# Designing a minibinder for small ribosomal subunit protein uS9

The target is small ribosomal subunit protein uS9: MSTEVIKITKDAIYATGKRKDAVARVWMLKGTGKIFVNGKVFSQYFKRSVHQLAIEKPLTITKSKDIYDIVATVKGGGMSGQAGAVTHGISKALVVTSPDTRKIVKKNKMLTRDSRTVERKKPGQRKARRKFQFSKR

The starting binder is: GLEEAKADILGKGYRRGEEQYEALAAEAEAEGFEESSDAQLYAVNVLARELYDEIDASALSEDEKEEVLFALYEELADVTEEADAELRQQ

The predicted pose of the binder on its target:
């Protein structure tokens, strides 16, 4: 078994990323720059260099490439959508590290989610005051 | 047992999430997070860190602690993904 295990620690930062039909769940941990997707090294999961470069971009522009390990799961969509979803999730996680990081990420258009969508105007759904309901489904 | 420990930790997550959410969101705003989704994400991460400490302090074996921790993050991921999906359906 060649799958490497990254242990989720107290310092983990969680975020979700999305692109088209693809959804990524991202855990960002203090580490040495390792990136895992769906239990594989990210370069074994995303074999094309264009996808690998896209995933690394938010880390490169924030000069964070060597200080975080990334554990991600992704499903839905195609490989390009999934790479975009992972990239988006990493960008969101970096925003949580500091407001200054947000400026860098936004300037590079890594936060494409919801800047100007019309569908958000529907008042039928509240900002859920109960978002932390843990389901026992 | 292990299943009782999982239920206990997840139940604490429910109670703290409902009790602390508004205070954590206000803390995120004070930290400079301008978008409500960023503030919500900040708050979720603070809560997860607190529950990590509860798991780490327990009498569970290291393997059991890892299992409970992974279950916690899977629940947090599901809750956040469900909320995002509901907003997009609007």
């Amino acid at each position: 078994m060649s799958t490497e295990v990254i242990k989720i620690t107290k310092d983990a930062i969680y975020a979700t990323g999305k692109r088209k039909d693809a959804v990524a769940r991202v855990w960002m941990l203090k580490g040495t720059g390792k990136i895992f997707v769906n239990g594989k090294v990210f370069s074994q999961y995303f074999k094309r260099s264009v996808h690998q470069l896209a995933i690394e971009k938010p880390l490169t522009i924030t000069k964070s490439k060597d200080i975080y390990d990334i554990v991600a799961t992704v499903k839905g969509g195609g490989m390009s959508g999934q790479a975009g979803a992972v990239t988006h999730g990493i960008s969101k996680a970096l925003v949580v590290t500091s407001p200054d990081t947000r400026k860098i990420v936004k300037k590079n258009k890594m936060l494409t989610r919801d800047s100007r969508t019309v569908e958000r105007k529907k008042p039928g759904q509240r900002k859920a005051r109960r978002k932390f309901q843990f389901s026992k489904r | 047992g292990l299943e009782e420990a999982k239920a206990d930790i997840l139940g604490k997550g429910y109670r703290r999430g409902e009790e602390q959410y508004e205070a954590l969101a206000a803390e995120a705003e004070a930290e400079g997070f301008e978008e409500s989704s960023d503030a919500q994400l900040y708050a979720v991460n603070v809560l997860a860190r607190e529950l990590y400490d509860e798991i780490d302090a327990s009498a569970l074996s290291e393997d059991e602690k890892e299992e409970v921790l992974f279950a916690l993050y899977e629940e947090l991921a599901d809750v956040t993904e469900e909320a995002d999906a509901e907003l997009r359906q609007q």

Every structure and binding effect described here is computed rather than measured.

## Trial 1: E74Y

Binder E74, in helix 3, forms a salt bridge with target R25. Is E74Y positive, negative or null for predicted affinity?

Result: Negative, most likely. No reliable pose emerges. The starting design may depend on that charge pair.

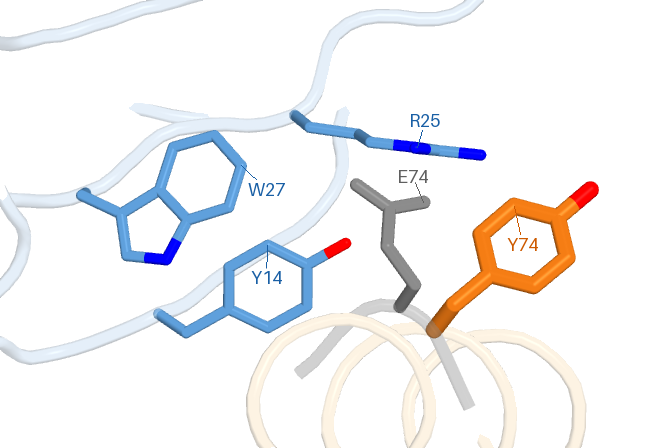
E74Y near target Y14, R25 and W27, with the old side chain gray, the new one orange and target residues blue. Only one of the repeated predictions is pictured each time, with dashes for its possible hydrogen bonds; the text counts only contacts that most of the models share.

## Trial 2: L69V/L72V

In helix 3, binder L69 rests against target I8, while L72 has no consistent contact. Is L69V/L72V a gain, a loss or neutral for predicted binding?

Result: A loss, with an uncertain pose. Valine is shorter and less suited to helices, but neither substitution is tested alone.

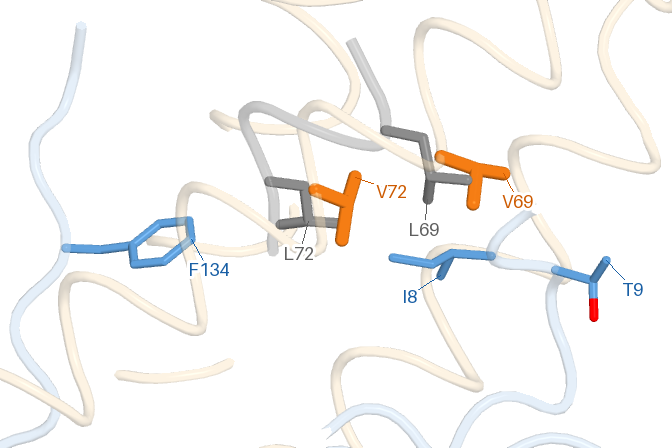
L69V/L72V with target I8, T9 and F134.

## Trial 3: Y52H/L76M

Binder Y52 (helix 2) lies against target T9 and K10, and binder L76 (helix 3) against target F134. True or false: Y52H/L76M and the running best are predicted to bind about equally?

Result: False; the variant fares worse and cannot be placed reliably. Either substitution could disturb packing.

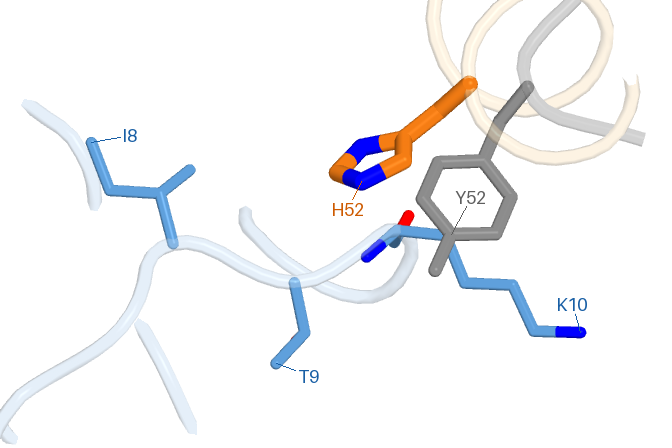
Y52H with target I8, T9 and K10.

## Trial 4: Y14M/Y52N

Binder Y14 (helix 1) meets target F134 and K136, while binder Y52 covers target T9 and K10. Is Y14M/Y52N positive, negative or null for modelled affinity?

Result: Negative, most likely. The pose is unresolved, and removing two aromatic rings plausibly costs contact surface.

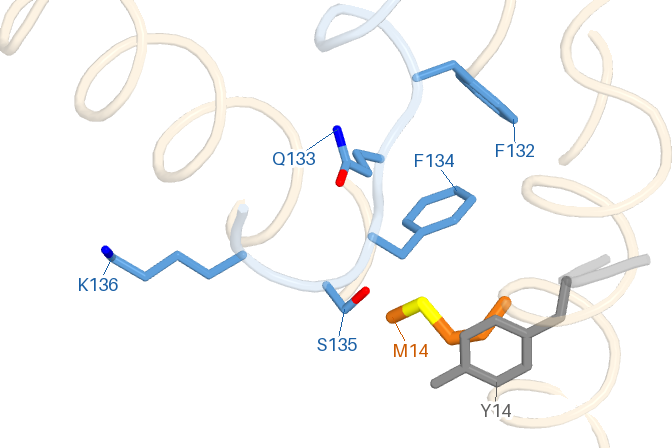
Binder Y14M with target F132 through K136.

## Trial 5: E74M

E74M replaces the binder's acidic partner for target R25 with a flexible, nonpolar side chain. Is that a gain, a loss or neutral for computed binding?

Result: A loss, with no dependable pose. Like tyrosine, methionine cannot keep a salt bridge that seems useful in this design.

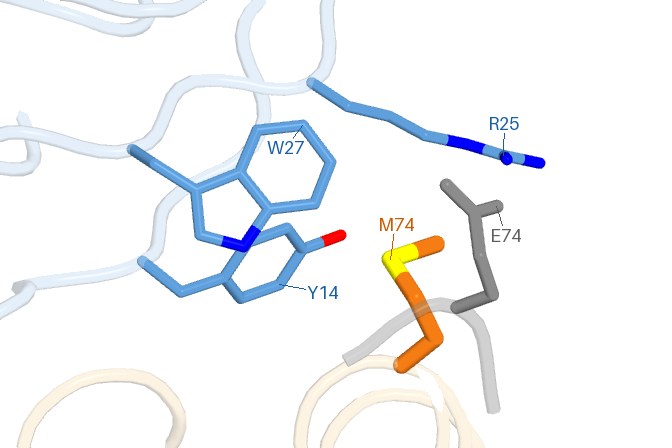
E74M overlaid on the earlier pose, with target Y14, R25 and W27.

## Trial 6: Q40D/E75D

Binder Q40 (helix 2) has no regular partner, and E75 (helix 3) only grazes target F134. True or false: Q40D/E75D about matches the running best in predicted binding?

Result: True, so the start is retained. Neither aspartate holds a contact, which may explain the tolerance, although the pose shifts and binder L47 trades target F132 for F134.

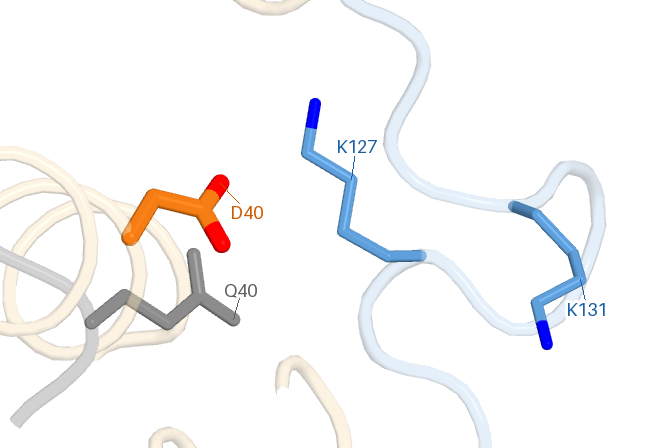
Q40D with target K127 and K131.

## Trial 7: E18L/N45M

Binder E18 (helix 1) brushes target R130 and Q133. Binder N45 (helix 2) contacts target I13 and Y14, hydrogen-bonding to the latter's backbone. Is E18L/N45M positive, negative or null for predicted affinity?

Result: Negative, most likely, and the placement is uncertain. Methionine's inability to replace that hydrogen bond is a plausible cause, though E18L may contribute.

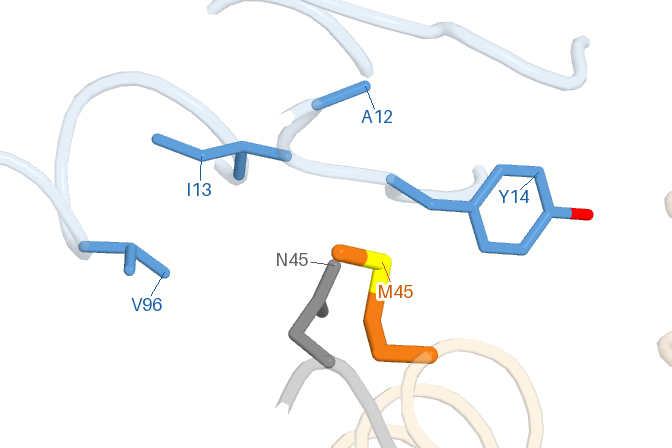
N45M with target A12, I13, Y14 and V96.

## Trial 8: Y52Q/E81I

Binder Y52 leans on target T9 and K10, and binder E81 (helix 3) on target V23. Is Y52Q/E81I a gain, a loss or neutral for modelled binding?

Result: A loss, without a trustworthy pose. Three replacements of Y52 now suggest that tyrosine matters there, but each comes with a second substitution.

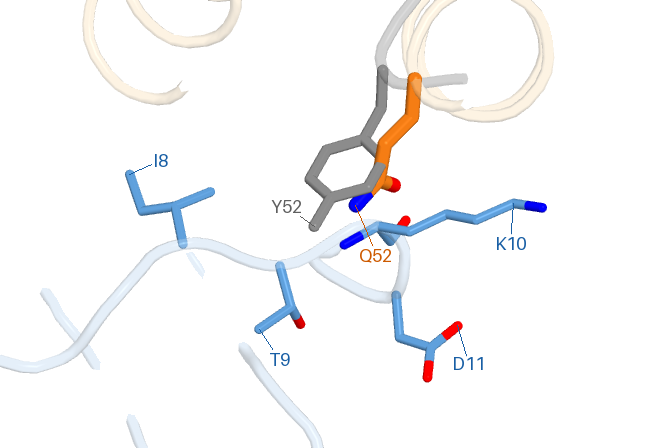
Y52Q overlaid on the earlier pose, with target I8 through D11.

## Trial 9: T80R

Binder T80 (helix 3) just reaches target T16. True or false: T80R and the running best are expected to bind about equally?

Result: False; predicted binding is worse. No clear pose shows why, though a long, positive arginine may sit poorly against this basic target.

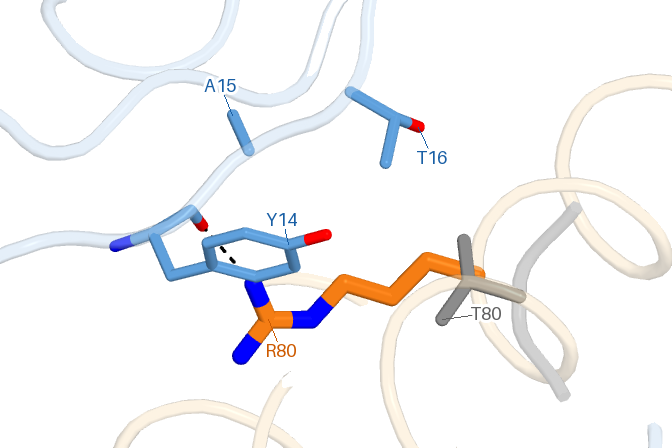
T80R with target Y14, A15 and T16.

## Trial 10: Q40E/E66Q

Binder Q40 lacks a lasting contact, and E66 (helix 3) skims target K7. Is Q40E/E66Q positive, negative or null for computed affinity?

Result: Positive, most likely, and the variant becomes the running best. Binder Q66 settles against target K7 and I8 and hydrogen-bonds to the I8 backbone, perhaps because an amide, unlike a carboxylate, can donate a hydrogen bond. Binder E40 finds no steady partner, but its charge could also help. As the pose shifts, binder D38 gains a salt bridge to target K92, and binder E74 loses its bridge to target R25.

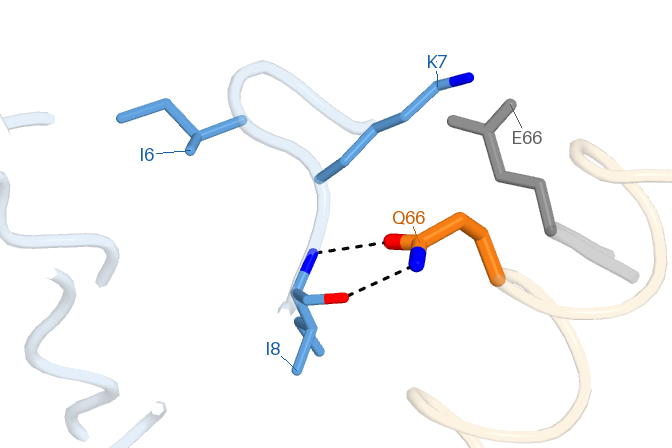
E66Q with target I6, K7 and I8.

## Trial 11: L41D

Binder L41 (helix 2) sits against target Y14, A15, K92 and V96. Is L41D a gain, a loss or neutral for predicted binding?

Result: A large gain, which is carried forward. D41 still touches target A15, hydrogen-bonds to the target T16 backbone and forms a salt bridge with target K92. A site that holds leucine apparently prefers a short acid able to satisfy both backbone and lysine. In the shifted pose, binder V44 reaches target Y14, while binder F33 leaves target V96 and P99, and binder E35 loses its bridge to target R102.

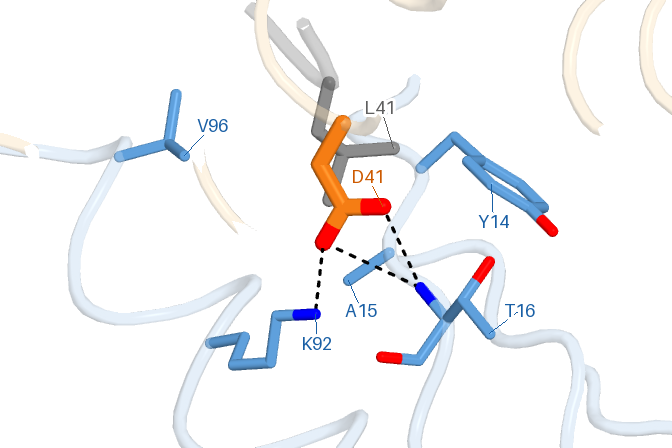
L41D with target Y14, A15, T16, K92 and V96.

## Trial 12: N45F/E81D

Binder N45 hydrogen-bonds to the target Y14 backbone, and binder E81 now pairs with target K18. True or false: N45F/E81D leaves predicted binding about the same?

Result: False; it worsens. F45 contacts target A12 and I13 without the hydrogen bond, and D81 merely brushes target Q125 and R126. A salt bridge forms between binder R49 and target D11, while one between binder D78 and target R25 breaks. The lost polar contacts probably outweigh the additions.

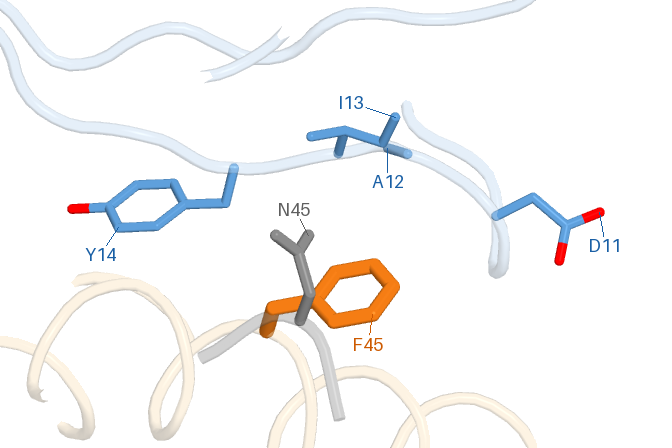
N45F with target D11 through Y14.

## Trial 13: Y73E

Binder Y73 (helix 3) nestles against target Y14 and W27. Is Y73E positive, negative or null for modelled affinity?

Result: Strongly negative, most likely, and no convincing pose remains. This aromatic patch seems to need broad packing that a charged glutamate cannot supply.

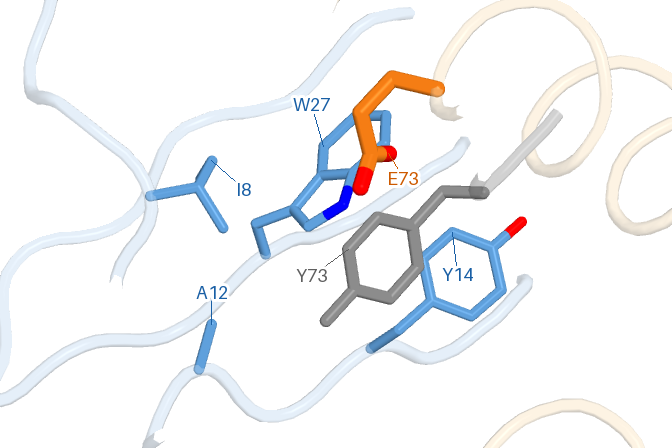
Y73E overlaid on the earlier pose, with target I8, A12, Y14 and W27.

## Trial 14: D41P/E74L

Binder D41 engages target A15, T16 and K92, while binder E74 now only grazes target R25. Is D41P/E74L a gain, a loss or neutral for computed binding?

Result: A loss. The pose shifts, with P41 against target K92 and V96, and L74 against target R25. Position 41 loses its hydrogen bond and salt bridge, and binder S37 its hydrogen bond to target K92. These losses probably outweigh new contacts, including a bridge from binder E35 to target K106, though proline is not tested alone.

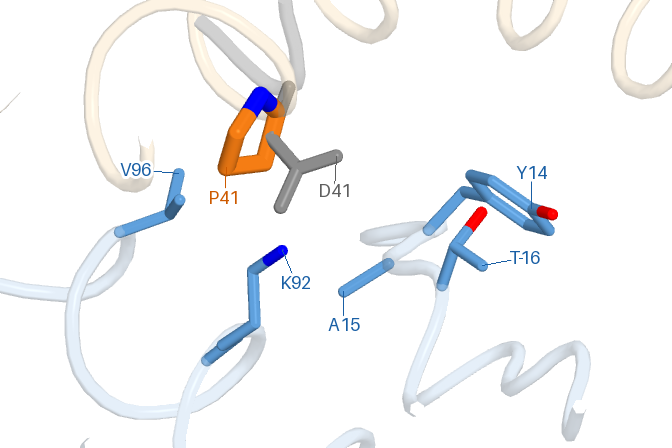
D41P with target Y14, A15, T16, K92 and V96.

## Trial 15: A77M

Binder A77 (helix 3) lightly touches target Y14 and R25. True or false: A77M and the running best are predicted to bind about equally?

Result: False; the variant fares worse. Methionine packs against both residues, but the pose moves and binder D78 loses its salt bridge to target R25. The added bulk may disturb more than it contributes.

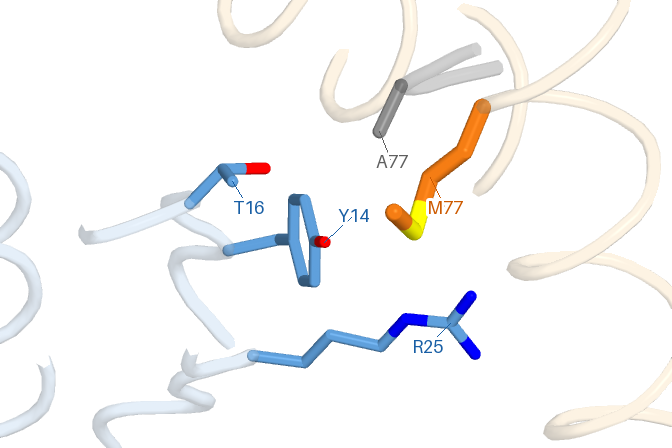
A77M with target Y14, T16 and R25.

## Trial 16: A39L/E74Y

Binder A39 (helix 2) has no consistent contact, and E74 makes only a glancing one with target R25. Is A39L/E74Y positive, negative or null for predicted affinity?

Result: Positive, most likely, and both substitutions are kept. Y74 lies along target R25 and hydrogen-bonds to target T73, while L39 has no steady partner. The pose shifts, breaking binder D78's bridge to target R25. E74Y may fare better than in trial 1 because E74 no longer has a salt bridge to lose, although A39L could contribute.

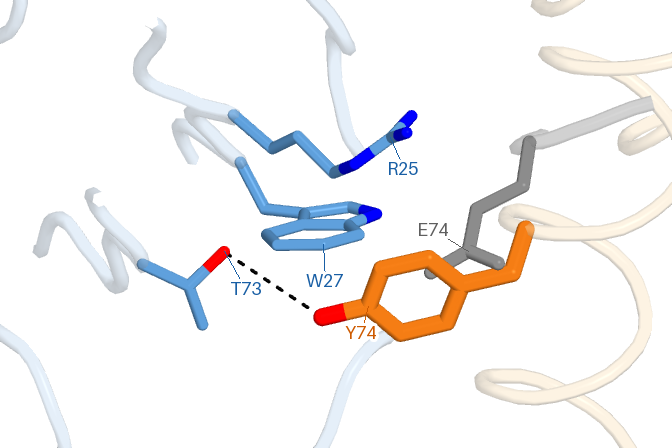
E74Y with target R25, W27 and T73.

## What this target wants from a binder

The best design carries A39L/Q40E/L41D/E66Q/E74Y and is predicted to bind far better than the start, through a confidently modelled interface: GLEEAKADILGKGYRRGEEQYEALAAEAEAEGFEESSDLEDYAVNVLARELYDEIDASALSEDEKQEVLFALYYELADVTEEADAELRQQ

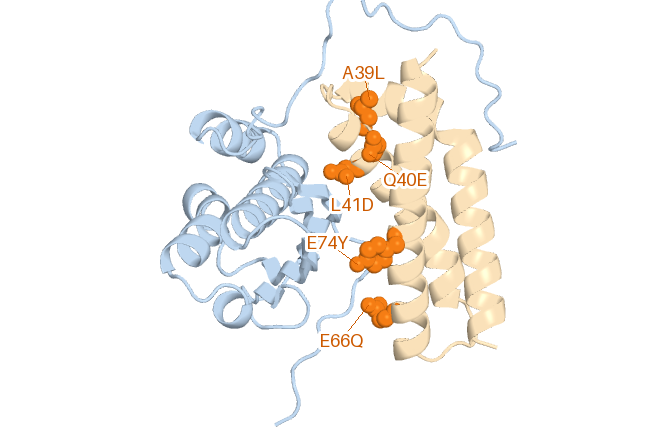
The final complex, with the target pale blue, the binder pale orange and side chains that differ from the start as orange spheres.

On binder helix 2, the predictions favor polar side chains that meet the target's backbone and lysines. Aspartate at 41 is the clearest case, engaging target T16 and K92, with binder S37 and D38 also holding that lysine. Asparagine at 45, for the target Y14 backbone, and tyrosine at 52, for target T9 and K10, appear useful, though that evidence comes from paired substitutions.

On helix 3, they favor an amide at 66 for the target I8 backbone, hydrophobic residues at 69 and 70 around I8, and an aromatic ring at 73 against target Y14 and W27. Tyrosine at 74 suits target R25 and T73, but only alongside the other retained substitutions.

The predictions discourage an acid at 73, methionine at 77, arginine at 80, and trading the hydrogen bonds at 41 or 45 for nonpolar packing.